Q: The target is the nucleoside diphosphate kinase regulator from Solimonas: MTARGIASCRSNSGNTAMDHPLQSPPLLIEESMESVLRRIAERSLGQAPEVAQRLLEEIDRAELVADGQMPEDVVAIGSSVTYRDESGGTTQGIGIVMPAEADPARRRVSVMTPVGAALIGLRKGQRIACEIAGRDTVLTVLDVGRGS

The starting minibinder is: SEKLKALIRLFLRLFEKYLKSKGIVKAKFRIGGNLYVLELDKKKKQMSLFSNIYGPVSISLDKESPEYEVVEFLEELIDLGFIDVSDVDIEEEN

Computed backbone of the complex, before any changes:
């Protein structure tokens, strides 16, 4: 158990019953990126509290990976991700970026959006329950690449 | 409202282009300072809205009456606050 040994206790205090089958898949975050993500989420608590709180909880439960040891198929800031939204059967390809780098015309999606936050730390084949546009859904990571 | 009617006309105009398309149809528009990109993909039969605040939301157009889905999508996005039609102008971009 890492310094984040409170993850199992957290599942008893939240609204976890609705998320039980798919909640809390294993997440990987690079050590240097943890503080960056935490600062971004904390700055967003006033404007996007639900996304920010979800991301902070995910950071707290994540397994930290030494810089340079992150597998290439893990979603991080800078990743290109193809995913499926299982509720509607839709598929999307996006780039995950810092909030200031969001660009809808180039499909560059801020980590501080419902989709961006839900995908961080997942690997190809993993699924996560989340809420998008007021509806519960499951996102399945189909492919992860770098850069573009 | 008049702004809502303008957005409905934009969405439906793009849907008409989508019906004749073999690929992807896009429109960019701003409401206030926020950029939105509406994308309709013929191969996937899918409509997506991208924004710099909320990220992508998508619906399937592979339905009996897809024109109804387009209008319902817009109305839901407004009801959920993904699009705020109270702002001043809708500016369609090339």
């Amino acid at each position: 158990m890492t310094a984040r040994g409170i993850a199992s206790c957290r599942s008893n205090s939240g609204n976890t019953a609705m998320d039980h089958p798919l909640q809390s898949p294993p997440l990987l975050i690079e050590e240097s990126m943890e503080s960056v993500l935490r600062r971004i989420a904390e700055r967003s608590l006033g404007q996007a509290p639900e996304v920010a709180q979800r991301l902070l909880e995910e950071i707290d439960r994540a397994e930290l990976v030494a810089d340079g040891q992150m597998p290439e198929d893990v979603v991080a800031i800078g990743s290109s991700v193809t995913y499926r939204d299982e509720s509607g059967g839709t598929t999307q390809g996006i780039g995950i970026v810092m909030p200031a780098e969001a660009d809808p015309a180039r499909r560059r999606v801020s980590v501080m959006t419902p989709v961006g936050a839900a995908l961080i730390g997942l690997r190809k084949g993993q699924r996560i329950a989340c809420e998008i546009a007021g509806r519960d859904t499951v996102l399945t990571v189909l492919d992860v690449g770098r850069g573009s | 409202s008049e702004k809502l009617k303008a957005l409905i006309r934009l969405f439906l105009r793009l849907f008409e282009k989508y019906l004749k398309s073999k690929g992807i149809v896009k429109a960019k528009f701003r409401i206030g300072g926020n950029l939105y990109v509406l994308e309709l993909d013929k191969k996937k039969k899918q409509m997506s809205l991208f924004s710099n605040i909320y990220g992508p939301v998508s619906i399937s157009l592979d339905k009996e009456s897809p024109e109804y889905e387009v209008v319902e999508f817009l109305e839901e996005l407004i009801d959920l606050g993904f699009i705020d039609v109270s702002d001043v102008d809708i500016e369609e971009e090339n």

All structures and binding outcomes here are computed, not measured.

The first variant changes the binder's Phe50 to Ile, Tyr54 to Trp and Pro56 to Thr. On the target, Phe50 rests against Gln92, Pro104 and Arg107, Tyr54 grazes Thr113 and Pro114, and Pro56 contacts Val109 and Val115. Does binding get worse or better?

A: Much worse, the prediction says, so the starting design remains the template, the best so far on which edits are made. No reliable bound arrangement emerges. Losing both the Phe and Pro rings may undo important packing, but no single edit can be blamed.

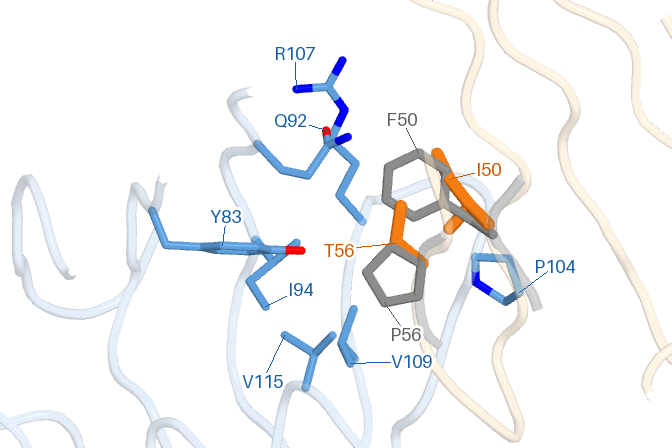
Pro56 to Thr and Phe50 to Ile, overlaid on the template's pose near target Gln92, Pro104 and Val115, with old side chains gray, new ones orange and target residues blue. Only one of the repeated predictions is pictured each time, with dashes for its possible hydrogen bonds; only those that persist from model to model count as bonds in the text.

Q: How does Phe50 to Gln alone stack up against the template? This strand position faces the target's Gln92, Pro104 and Arg107.

A: Far behind it in predicted binding, and the edit is dropped. Again the complex cannot be modelled with confidence. A flexible polar amide is probably a poor substitute for a flat, nonpolar ring spanning those residues.

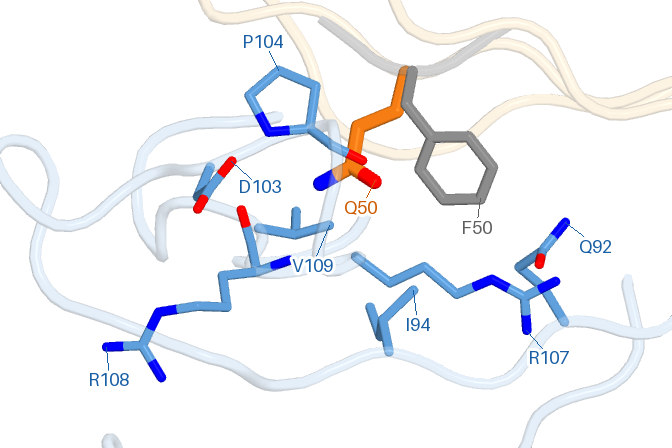
Phe50 to Gln, overlaid on the template's pose near target Gln92, Pro104 and Arg107.

Q: Strand residue Val37 touches the target's Pro104 and Ala105, while helix residue Glu76 forms a salt bridge with its Arg135. Is the binder worse after Val37 to Ala and Glu76 to Arg?

A: No, it is predicted to bind better, and this becomes the template. Ala37 keeps the same partners, and Arg76 lies against Arg135 despite their like charges. The smaller alanine may let the target loop settle closer, and arginines can stack, but either edit could supply the gain.

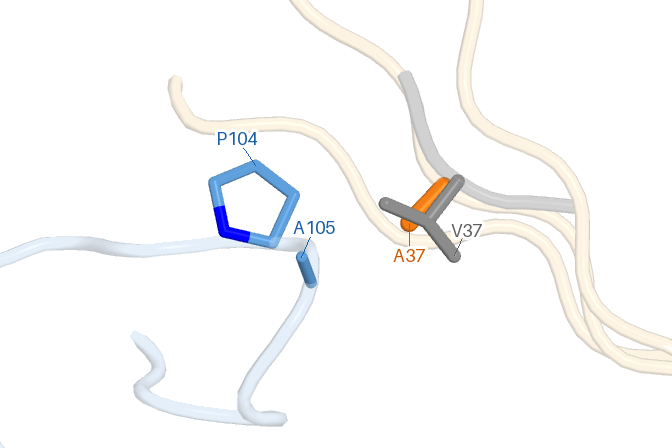
Val37 to Ala beside target Pro104 and Ala105.

Q: Rate Asn52 to Gln, at a loop position touching the target's Pro104: helps, hurts or neutral?

A: It helps in the prediction and is carried forward. Gln52 still meets Pro104. Its extra methylene may let a similar amide fit more comfortably against the proline ring.

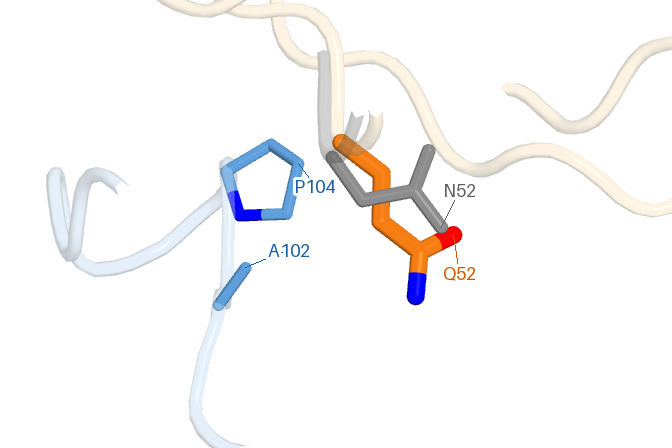
Asn52 to Gln beside target Ala102 and Pro104.

Q: What's the verdict on Phe50 to Ile with Arg76 to Ala? Phe50 has its usual partners, while Arg76 lies along the target's Arg135 and now hydrogen-bonds to its Ala133 backbone.

A: Very unfavourable, with far weaker predicted binding, so the template stays. Ile50 reaches Pro104 and Arg107 but misses Gln92, and Ala76 has no lasting contact. The binder's Val57 leaves target Ala133, although its Ser58 gains a hydrogen bond to Gln92. Given the glutamine result, I suspect the missing ring, but either edit may contribute.

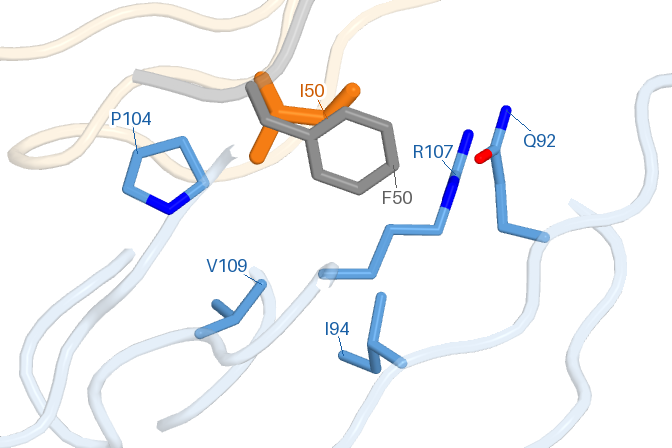
Phe50 to Ile among target Gln92, Pro104 and Arg107.

Q: Loop residue Tyr54 only brushes the target's Thr113 and Pro114. What consequence does Tyr54 to Thr have?

A: Predicted binding becomes weaker, so Tyr54 stays. Threonine brushes the same residues, and the contacts don't explain the loss.

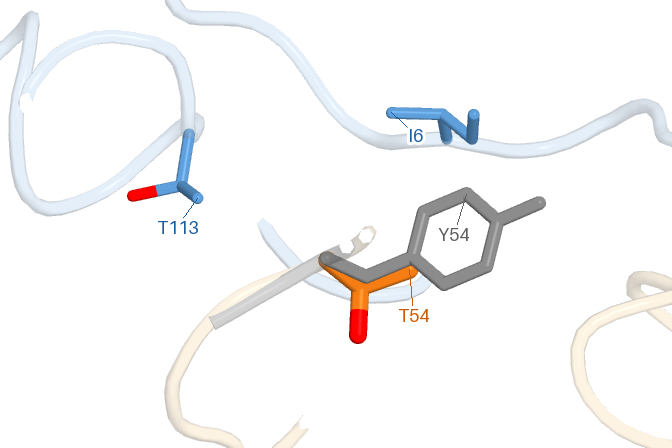
Tyr54 to Thr with target Ile6 and Thr113.

Q: Does binding get worse or better with Leu35 to Ala? The strand leucine sits against the target's Pro104.

A: Most likely neither, and the template is unchanged. Ala35 still reaches Pro104 in the model, suggesting that the rest of the leucine adds little.

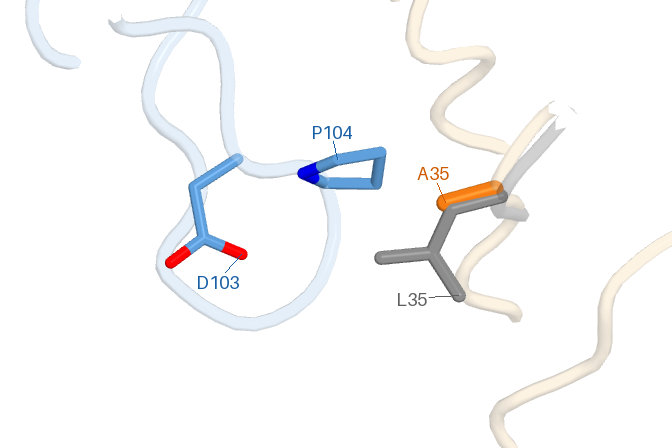
Leu35 to Ala beside target Asp103 and Pro104.

Q: Ala37 also rests on the target's Pro104. How does Ala37 to Gly stack up against the template?

A: Behind it in predicted binding, so alanine stays. Glycine only skims Pro104 and Ala105. A methyl group seems enough to fill this spot, while removing it probably loses packing and loosens the strand.

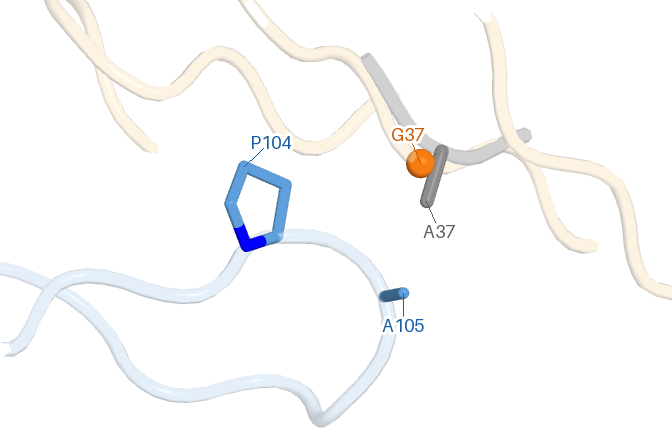
Ala37 to Gly beside target Pro104 and Ala105.

Q: Is the binder worse after Phe50 to Tyr and Ile53 to Leu? Phe50 spans the target's Gln92, Pro104 and Arg107, and loop residue Ile53 grazes its Met112 and Thr113.

A: Yes, it is expected to bind worse, and neither edit is kept. Tyr50 holds Pro104 and Arg107 but loses Gln92, which gains a hydrogen bond from the binder's Ser58. Leu53 remains marginal. The added hydroxyl may fit poorly, though the leucine could share the blame.

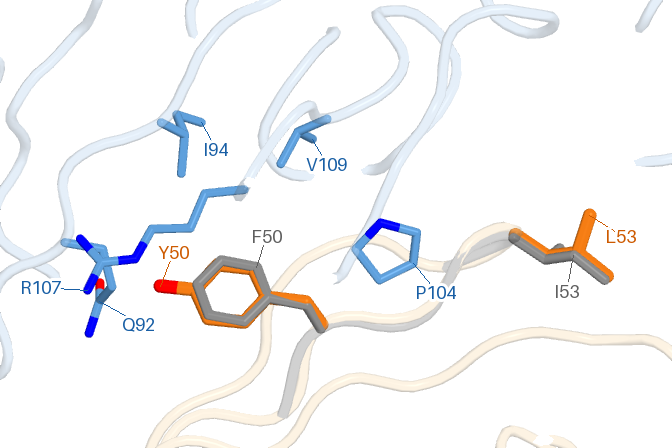
Phe50 to Tyr and Ile53 to Leu, with target Gln92, Pro104 and Arg107.

Q: Rate Tyr36 to Phe, Lys44 to Leu and Leu80 to Ser together. On the target, strand residue Tyr36 skims Pro104, loop residue Lys44 hydrogen-bonds to the Thr91 backbone, and helix residue Leu80 contacts Ala133.

A: The combination helps predicted binding and becomes the template. Phe36 still skims Pro104, Leu44 gives up the hydrogen bond, and Ser80 keeps Ala133. The binder's Ser58 gains a hydrogen bond to target Gln92 and its Arg76 gains one to the Ile132 backbone, while its Val57 leaves Ala133. A smaller residue at 80 may let the helix settle differently, but no edit is isolated.

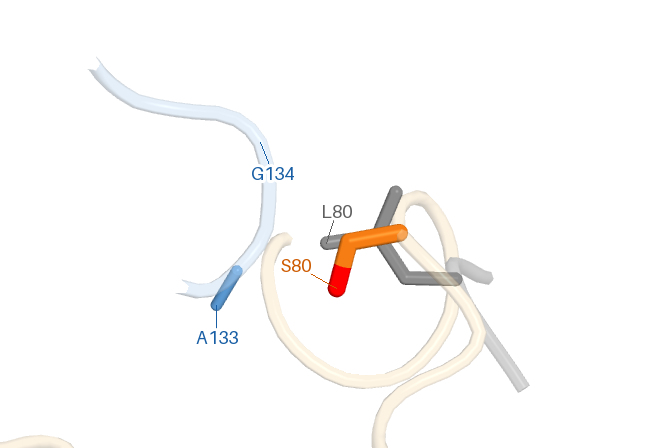
Leu80 to Ser beside target Ala133 and Gly134.

Q: What's the verdict on Leu35 to Phe? The leucine now makes only glancing contact with the target's Pro104.

A: Neutral, with predicted binding about the same, so Leu35 stays. The ring is just as peripheral. Together with the alanine result, this suggests size matters little here.

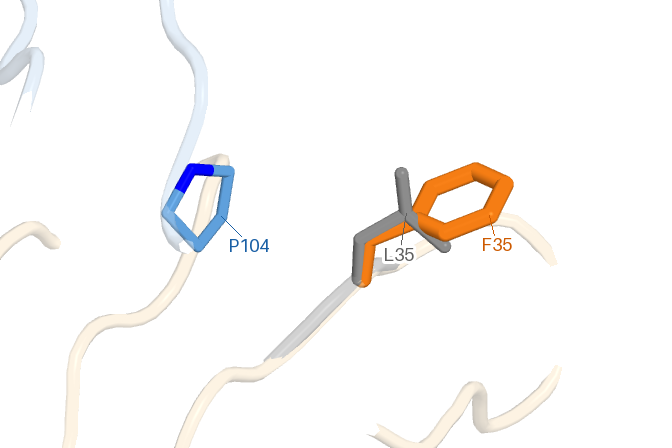
Leu35 to Phe near target Pro104.

Q: Pro56, on a binder strand, sits against the target's Val109 and Val115. What consequence does Pro56 to Leu have?

A: Modelled binding becomes weaker, and proline stays. Leu56 meets the target's Tyr83 and Gln92 instead. The binder's Val57 gains contact with Ala133 and its Ser58 hydrogen-bonds to Thr90, but its Lys28 loses Ala105 and Phe50 loses Gln92. The compact proline probably fits the valines in a way leucine cannot without shifting the interface.

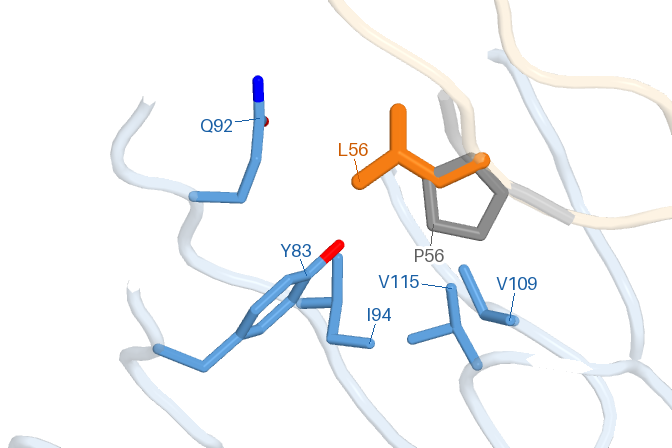
Pro56 to Leu among target Tyr83, Gln92, Val109 and Val115.

Q: Does binding get worse or better with Tyr54 to Ser? The tyrosine still just brushes the target's Thr113 and Pro114.

A: Most likely neither, so the template stands. Serine makes the same faint contacts in the model. The ring therefore seems dispensable, and threonine's penalty may come from its branched shape in this loop.

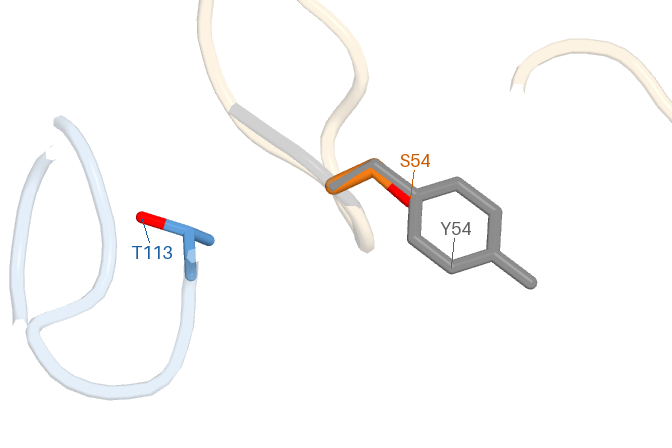
Tyr54 to Ser near target Thr113.

Q: How does Arg76 to Ser with Phe82 to Trp stack up? Arg76 lies along the target's Arg135 and hydrogen-bonds to its Ile132 and Ala133 backbone, while loop residue Phe82 touches Ala133.

A: Roughly level in predicted binding, and neither is adopted. Ser76 has no persistent contact, while Trp82 covers both Ile132 and Ala133. The larger ring may compensate, or arginine may matter less than its contacts suggest.

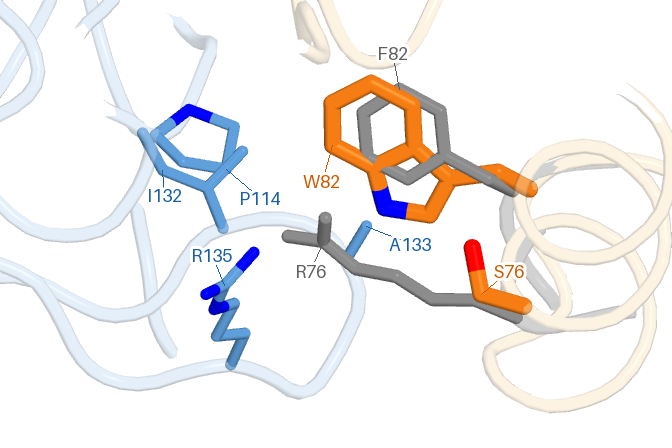
Phe82 to Trp and Arg76 to Ser near target Ile132, Ala133 and Arg135.

Q: Is the binder worse after Leu44 to Lys and Ser80 to Val? Leu44 grazes the target's Thr91, and Ser80 touches its Ala133.

A: No, it is predicted to bind about the same, and the template stays. Lys44 recovers its bond to the Thr91 backbone and Val80 keeps Ala133. The binder's Ser58 loses its hydrogen bond to Gln92, and Arg76 loses those to Ile132 and Ala133. These changes may offset each other, or simply matter little.

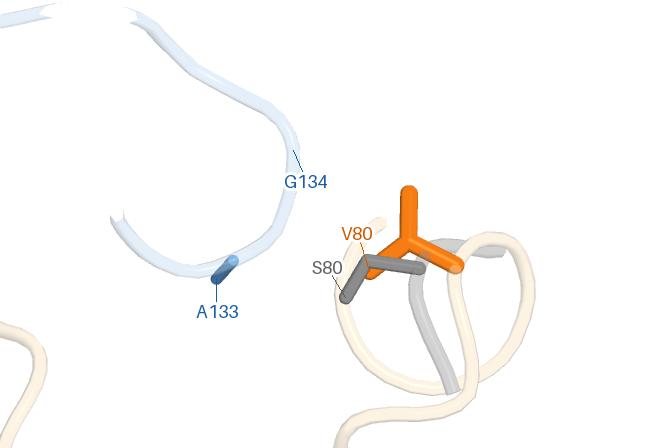
Ser80 to Val beside target Ala133 and Gly134.

Q: Rate Ile24 to Val with Leu77 to Val. Strand residue Ile24 skims the target's Arg107, and helix residue Leu77 skims its Ala133.

A: Neutral in the prediction, so neither is kept. Neither valine holds a contact, while the binder's Val57 gains one with Ala133. Both positions probably lie too far out to contribute much.

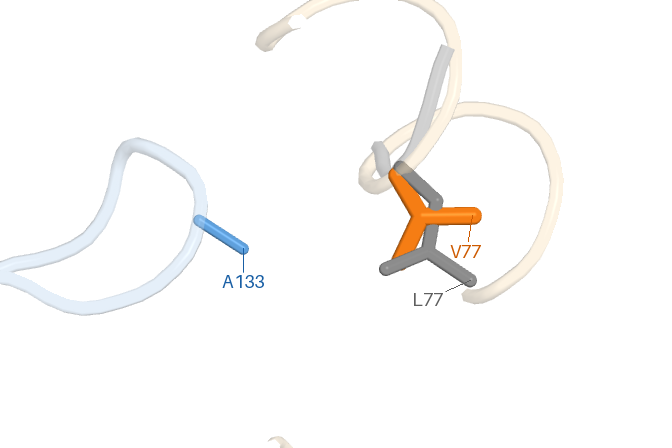
Leu77 to Val near target Ala133.

Q: Which design is best overall?

A: The one carrying Tyr36 to Phe, Val37 to Ala, Lys44 to Leu, Asn52 to Gln, Glu76 to Arg and Leu80 to Ser. It is predicted to bind far better than the start, with a confidently modelled interface.

Its sequence is: SEKLKALIRLFLRLFEKYLKSKGIVKAKFRIGGNLFALELDKKLKQMSLFSQIYGPVSISLDKESPEYEVVEFLERLIDSGFIDVSDVDIEEEN

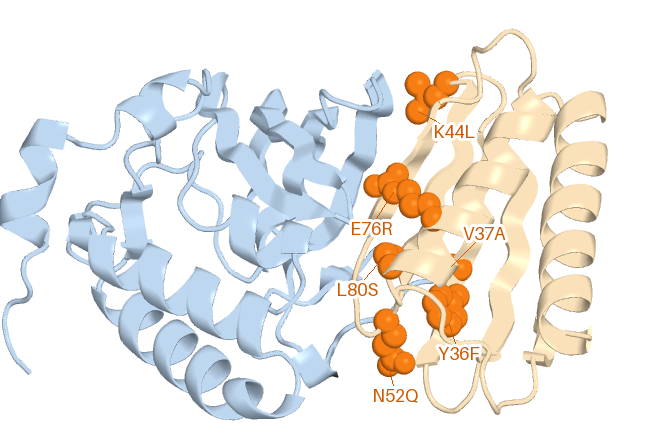
The final complex, with the target pale blue, the binder pale orange and side chains that differ from the start as orange spheres.

Q: What does this target want from a binder?

A: The predictions favor Phe50 across the target's Gln92, Pro104 and Arg107, and compact Pro56 against its Val109 and Val115. Around target Pro104, they favor a small methyl side chain at binder position 37 and glutamine over asparagine at 52.

The best model also has polar support, untested by edits: the binder's Glu39 pairs with target Arg107, Gln46 hydrogen-bonds to the Thr91 backbone, and Ser48 and Ser58 to Gln92. The target's stretch from Ile132 to Arg135 is met by binder Val57, Arg76, Ser80 and Phe82. That patch appears more flexible in its demands, and the original salt bridge to Arg135 is dispensable. Binder position 35 accepts small or large nonpolar residues.

The predictions argue against replacing Phe50, especially with a nonaromatic residue, and against glycine at 37, threonine at 54 and leucine at 56.